A nanobody against an Smr domain-containing protein

The site on this Smr domain-containing protein spans a helix, neighboring strands and loops, and mixes exposed nonpolar side chains with charges of both signs. A binder must cover the greasy surface while making up for the water it strips from nearby polar groups.

Target sequence: MKIKTLDLHMVRHAYVDDKVREFLNFADLPVRIITGRSKQMREIVLAIINEYEYEFHFESAHNFGALIISDIKR

Starting nanobody sequence: QVQLVESGGGLVQAGGSLRLSCAVSGRTRGIIYFGWFRQAPGKEREFVAGISGKSGSTYVADSAKGRFTISRDNAKNSVYLQMDSLKPEDTALYYCAAYVGSPGGGSTRPSVTIYWGQGTQVTVSS

Computed backbone of the complex, before any changes:
């Protein structure tokens, strides 16, 4: 199954908020967001995910820089 | 603002079981995710299992699927990792983590902060 991916690893922190919101507003869940190895970037993204009332999980045990974002299971 | 204390680690033979506990205290409102992580000597820390603070959905790393189960007891403010069919490669220091969201307001941006416990040692002998 193909899921849409937003790659932020070369994106300046100042632009991350707008890019993530634009991506989430028009994407069908689940989606992947790549934050890279930056703890700060990951925390920024997770804050937005929380605001949208979505949830997340890590794509793999060894790569904390790839997040899978899904709607809250009812 | 959140404190996490792991317990339940120890020495166990291969094939055995352990149940890890993570006692959560402090300002626990706003926790959006609980995770168990582990780090073996000479290796990077890796994700083991997680549970959503929103939906209660659980996620288990491929290496632990079918063997480990994460669960939550809200009345006791505790998260558990039941580890069955333990293997020597499960030997590691196990940490729990809580991801705490703070809403934005005024000039404050929304944030998520990660709090870690100090870890509990699991040693699996062959």
């Amino acid at each position: 199954m193909k899921i849409k991916t937003l790659d932020l690893h070369m994106v300046r922190h100042a632009y991350v908020d707008d890019k993530v919101r634009e991506f989430l507003n028009f994407a069908d869940l689940p989606v992947r967001i790549i934050t890279g190895r930056s703890k700060q970037m990951r925390e920024i993204v997770l804050a937005i995910i929380n605001e949208y009332e979505y949830e997340f999980h890590f794509e793999s045990a060894h790569n904390f820089g790839a997040l899978i974002i899904s709607d809250i299971k009812r | 603002q959140v404190q996490l204390v792991e317990s339940g680690g120890g020495l166990v033979q291969a094939g055995g079981s352990l149940r890890l506990s993570c006692a959560v205290s402090g300002r626990t409102r706003g926790i959006i995710y609980f995770g168990w992580f582990r780090q073996a000597p000479g290796k990077e820390r890796e994700f083991v299992a997680g549970i959503s603070g929103k939906s209660g959905s659980t996620y288990v790393a491929d290496s632990a699927k079918g063997r480990f189960t994460i669960s939550r007891d809200n009345a006791k403010n505790s998260v558990y990792l039941q580890m069955d069919s333990l293997k020597p490669e499960d030997t590691a220091l196990y940490y729990c983590a809580a991801y705490v969201g703070s809403p934005g307001g005024g000039s404050t941006r929304p944030s998520v902060t990660i709090y870690w416990g100090q870890g509990t040692q699991v040693t699996v002998s062959s």

Numbering runs sequentially along each chain and follows no antibody scheme. All structures and effects on binding are computational judgments based on a predicted interface, and none is measured.

In the starting model, binder I32, Y33, Y99 and V112, with framework residues F37 and F47, cover a largely nonpolar patch that includes target L46, A47, F56, F58 and F64. Binder S52, K54 and S55 in CDR2 supply hydrogen bonds beside it. Every swap is made in the binder and compared with the current lead, the best design so far, which at first is the starting nanobody.

Variant 1. The predicted summary for I32Q/S52R is a large setback. In the lead, I32 of CDR1 rests against target N50 and F56, and S52 hydrogen-bonds to target E55. The variant cannot be placed reliably on the target. Glutamine may suit the aromatic neighbor poorly, or arginine may be too long for the serine's place, but the two effects cannot be separated.

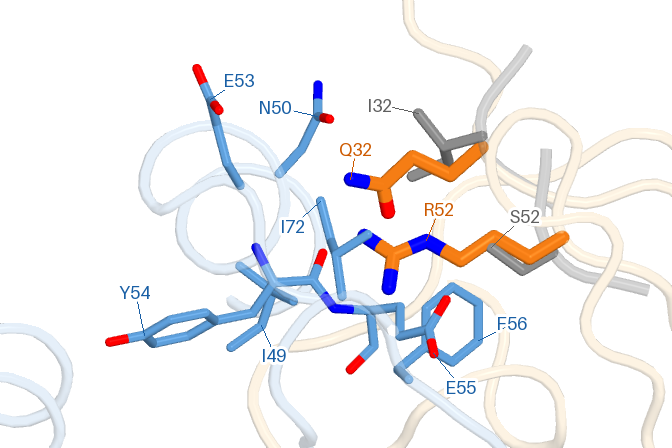
I32Q/S52R laid onto the earlier design's pose near target N50, E55 and F56, with old side chains gray, new ones orange and target residues blue. Only one of the repeated predictions is pictured each time, with dashes for its possible hydrogen bonds; the text counts only contacts that most of the models share.

Variant 2. V112Y is predicted to destabilize the complex severely. V112 in CDR3 sits against target L46 and A47 on the helix, and with tyrosine there the model finds no convincing arrangement. A large ring probably does not fit where a compact aliphatic group meets the helix.

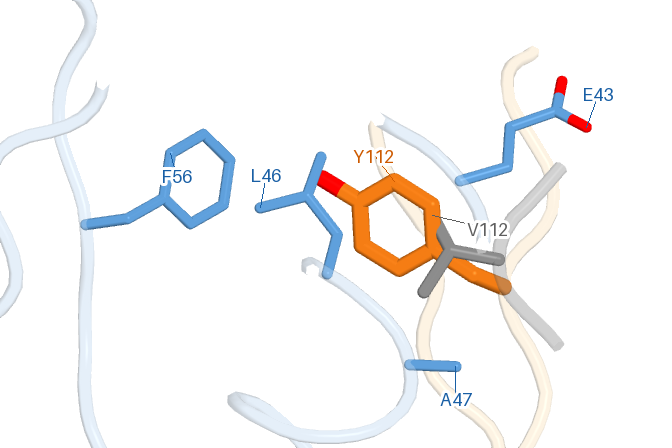
V112Y with target E43, L46, A47 and F56.

Variant 3. The I114K variant is expected to lose affinity for the target. I114 in CDR3 only grazes target E43, and the variant's binding position is uncertain. Lysine might seem a good partner for that glutamate, but target K39 and R42 lie on the same stretch of helix and may repel it.

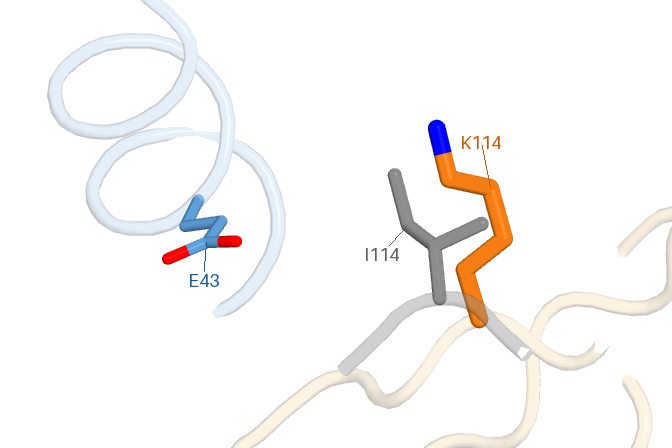
I114K beside target E43.

Variant 4. For Y33A, the prediction is a large setback. The ring of Y33 in CDR1 lies against target F56 and F58, and the alanine variant has no dependable pose. A methyl group presumably leaves this aromatic surface uncovered and offers no polar interaction in exchange.

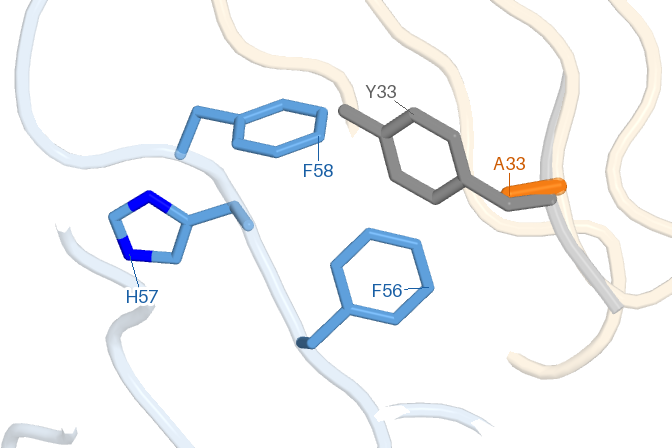
Y33A with target F56, H57 and F58.

Variant 5. V112L/I114E stabilizes the modelled complex. Leucine keeps the valine's contacts with target L46 and A47 and also reaches E43. Where isoleucine made only a glancing contact, E114 forms a salt bridge with target R42, lies against K39 and E43, and makes backbone hydrogen bonds with both. Given the lysine result, an acid seems to suit this part of the helix, although the gain belongs to the pair of swaps. Both carry forward into the new lead.

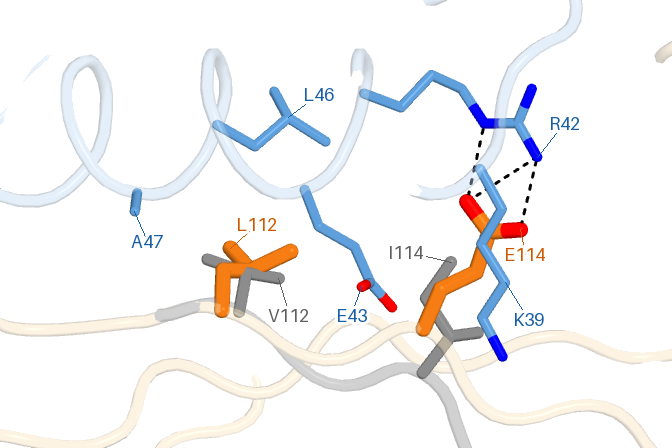
V112L/I114E with target K39, R42, E43, L46 and A47.

Variant 6. The K54H/L112H variant is expected to lose much of the lead's affinity. K54 hydrogen-bonds to target N50 and leans on I72, while L112 covers target E43, L46 and A47. No trustworthy pose emerges with the two histidines. The first may lack lysine's reach, and the second puts a polar ring against a mostly nonpolar surface, so either could be responsible.

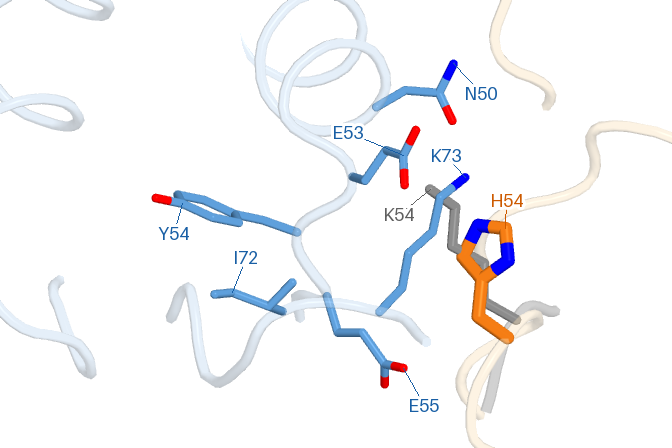
K54H with target N50, Y54, E55 and I72.

Variant 7. The computed verdict on S55R/T113Y is a major setback. S55 hydrogen-bonds to target E55, and T113 in CDR3 just brushes target E43. The model cannot settle on a position for the variant. Both swaps add considerable bulk, so crowding is plausible at either site. As in variant 1, offering target E55 an arginine in place of a serine does not guarantee a salt bridge.

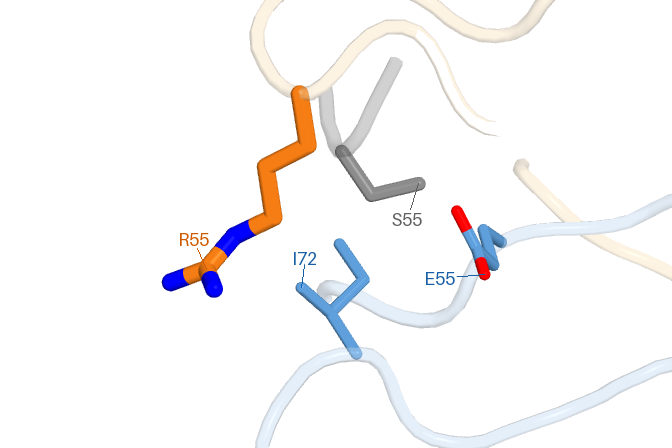
S55R laid onto the earlier design's pose, near target E55 and I72.

Variant 8. S57R/L112V is predicted to stabilize the complex. R57 in CDR2, like the serine before it, makes only marginal contact with target E55. The restored valine keeps target L46 and A47 but gives up E43, and binder E114 now sits close to the like charge of target E43. These contacts do not explain the gain, though a longer-range attraction between R57 and target E55 may contribute. This becomes the current lead, carrying S57R and I114E.

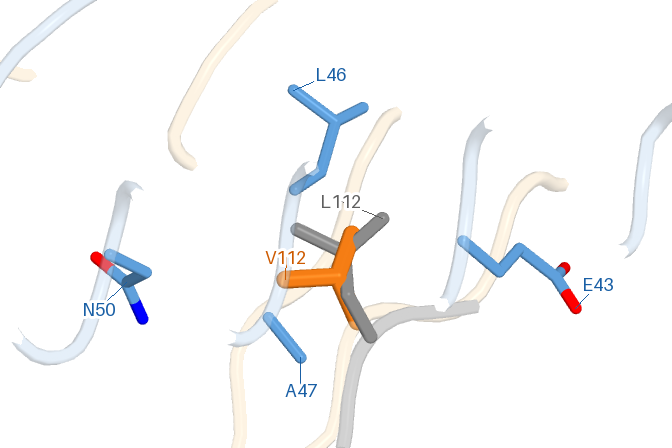
L112V with target E43, L46, A47 and N50.

Variant 9. The Y59D variant should, by prediction, keep about the affinity of the current lead. Aspartate at this CDR2 position lies against target H57 as tyrosine did, and binder F47 gains a backbone hydrogen bond with target N63. The large ring appears dispensable, but with no gain the swap is not kept.

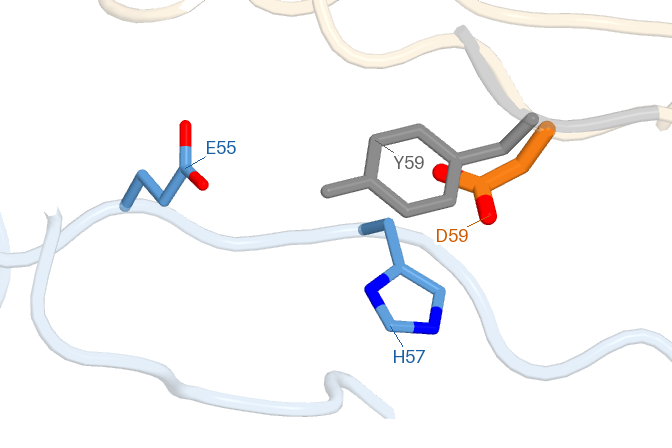
Y59D with target E55 and H57.

Variant 10. The predicted summary for Y99F/G101Q, both in CDR3, is a setback. F99 retains the tyrosine's contacts with target L46, F56 and F58. Q101 hydrogen-bonds to target N50, which glycine scarcely reached, and binder Y59 gains a hydrogen bond to target E55. The contacts do not account for the loss, and they show that added hydrogen bonds need not improve a design.

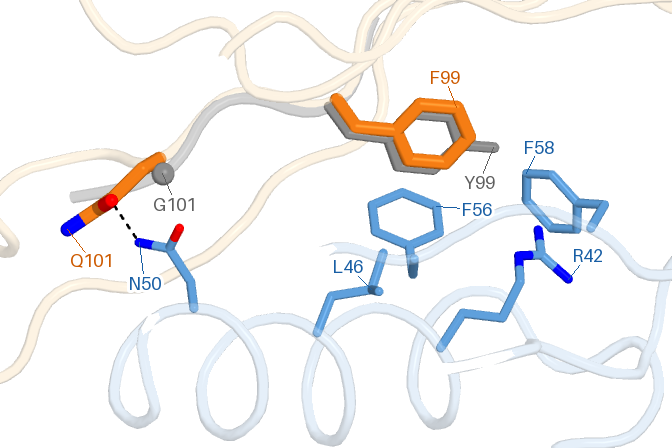
Y99F/G101Q with target R42, L46, N50, F56 and F58.

Variant 11. Y99F/S111I destabilizes the modelled complex. F99 again covers target L46, F56 and F58, and I111 in CDR3 skims target A47 just as serine did. Binder R57 even gains a salt bridge with target E55 and a hydrogen bond to the backbone of target R74. Sharing Y99F with variant 10 casts suspicion on the missing hydroxyl, although no partner for that group is evident.

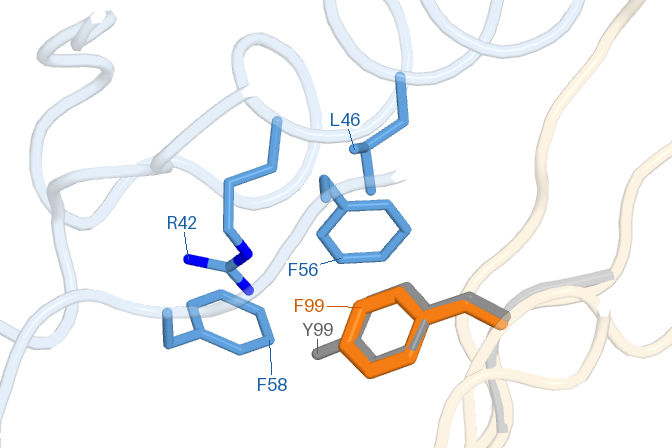
Y99F with target R42, L46, F56 and F58.

Variant 12. The Y33Q variant is expected to hold roughly the lead's affinity. Y33 lies against target F56, H57 and F58. Glutamine keeps only F56 but adds a hydrogen bond to its backbone, while binder R57 and Y59 gain a salt bridge and a hydrogen bond, respectively, with target E55. Unlike alanine, glutamine seems able to trade lost packing for a polar bond. The lead stays as it is.

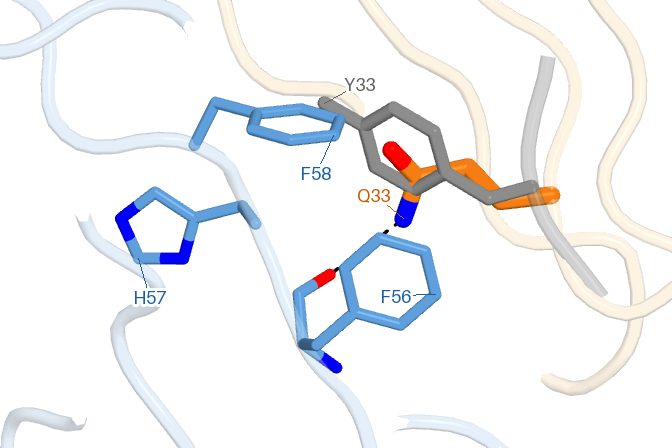
Y33Q with target F56, H57 and F58.

Variant 13. G101Q/S111I comes out as a neutral change in the prediction. Q101 again hydrogen-bonds to target N50, and I111 remains at the fringe of target A47. Binder R57 gains a hydrogen bond to the target R74 backbone, and binder Y59 one to target E55. Neither swap is kept, but their tolerance together points further toward Y99F as the liability in variants 10 and 11.

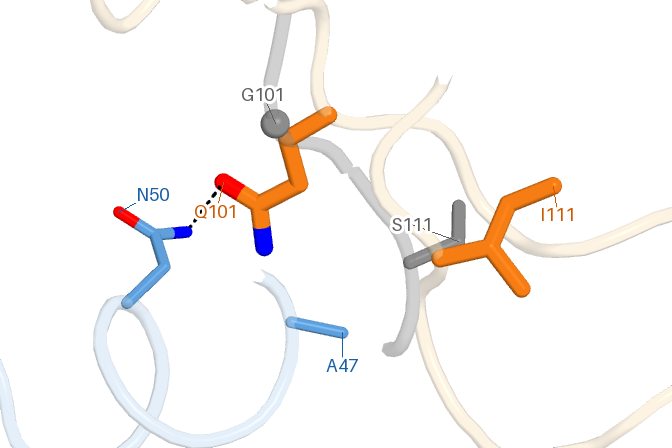
G101Q/S111I with target A47 and N50.

Variant 14. I32V/Y33Q leaves the predicted stability of the complex about unchanged. The shorter V32 keeps target F56 but loses N50, which binder V112 now contacts. Q33 again gives up target H57 and F58 while bonding to the F56 backbone. The result matches Y33Q alone, suggesting that position 32 can spare a carbon, and the lead stands.

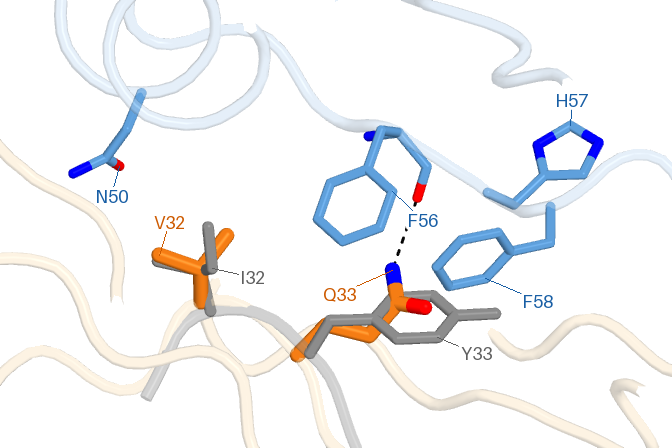
I32V/Y33Q with target N50, F56, H57 and F58.

Variant 15. The Y33Q/S111I variant is expected to lose affinity. Q33 makes the same trade as before and I111 still hardly meets target A47, but binder E114 loses its backbone hydrogen bond with target K39. Since Y33Q alone is neutral, S111I appears costly in this setting, perhaps by shifting CDR3. Swaps tolerated in other variants can therefore be unfavorable together.

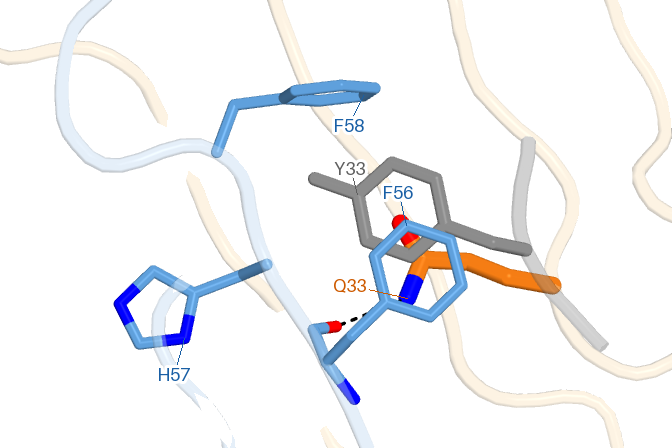
Y33Q with target F56, H57 and F58.

Variant 16. The predicted summary for Y59H is an improvement. Histidine stays against target H57 and adds a hydrogen bond to it. Binder R57 forms a salt bridge with target E55, and binder E114 no longer lies close to the like charge of target E43. The same salt bridge appears in variants 11 and 12 without a gain, so it is unlikely to be the whole explanation. A compact ring that both packs and hydrogen-bonds seems to suit target H57 better than tyrosine or aspartate. Y59H joins the current lead.

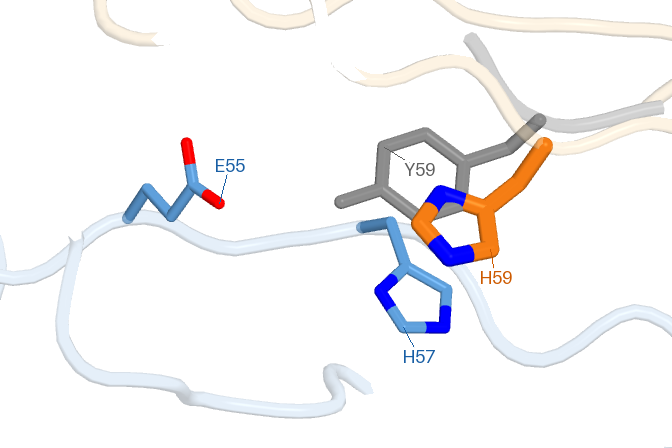
Y59H with target E55 and H57.

Variant 17. I32V leaves the modelled complex about as stable as before. Valine only grazes target N50 and F56, where isoleucine sits firmly, and binder V112 again picks up target N50. That contact may offset the looser fit. The lead keeps its isoleucine.

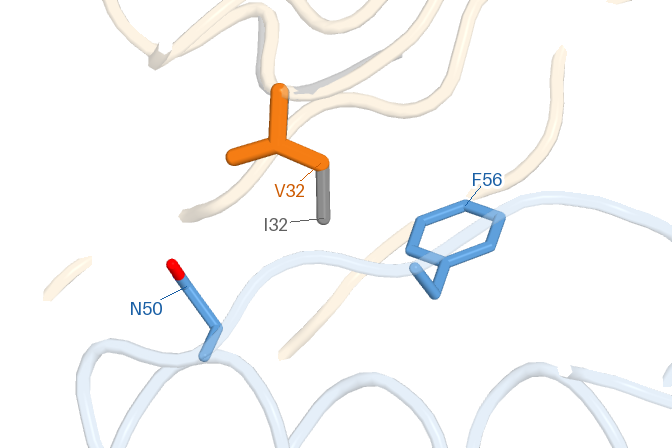
I32V with target N50 and F56.

Variant 18. The Y99F/S111I variant, built on the lead containing H59, is expected to lose affinity. F99 keeps target L46 and F58 but loses F56, and I111 remains peripheral to target A47. Binder E114 loses its backbone hydrogen bond with target K39 and again lies near the charge of target E43. The pair may disturb how CDR3 sits on the target, and it is not kept.

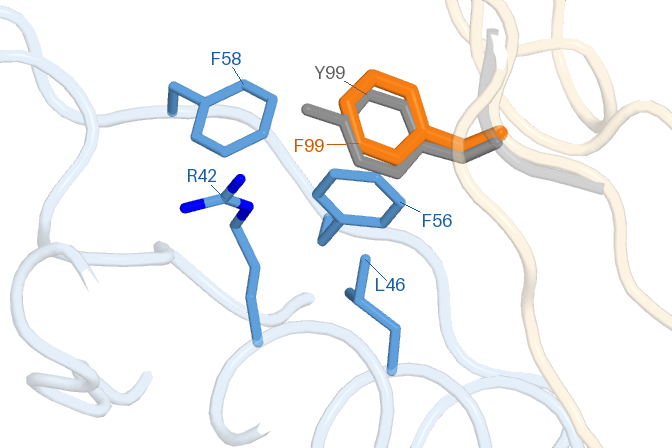
Y99F with target R42, L46, F56 and F58.

The best design overall is variant 16, which carries S57R/Y59H/I114E. It has a confidently modelled interface and is predicted to bind far better than the starting nanobody.

Final sequence: QVQLVESGGGLVQAGGSLRLSCAVSGRTRGIIYFGWFRQAPGKEREFVAGISGKSGRTHVADSAKGRFTISRDNAKNSVYLQMDSLKPEDTALYYCAAYVGSPGGGSTRPSVTEYWGQGTQVTVSS

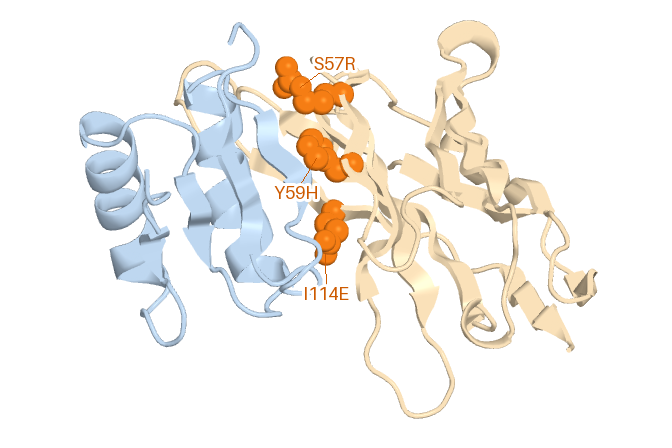
The whole final complex, with the target pale blue, the binder pale orange and the side chains that differ from the start as orange spheres.

The predictions favor a binder that covers target L46, A47, F56 and F58 with well-fitted side chains. That means a compact aliphatic residue at binder 112, isoleucine or valine at 32, tyrosine at 99, and at 33 either tyrosine or a glutamine that can bond to the target backbone. In the final model the framework extends this surface, with binder F37 and F47 against target F58, binder F37 and R45 against target F64, and binder E44 in a salt bridge with target R37.

Around that patch, the predictions favor matched polar partners: glutamate at binder 114 for target R42 and K39, histidine at 59 for target H57, and lysine at 54 for target N50. Target E55 is served by serines at binder 52 and 55 and arginine at 57, though the evidence for positions 52, 54, 55 and 57 comes from paired swaps.

The predictions argue against tyrosine at binder 112, alanine at 33 and lysine at 114, each tried alone. From paired swaps, they also caution against arginine at 52 or 55, histidine at 54 or 112, phenylalanine at 99 and, in some settings, isoleucine at 111.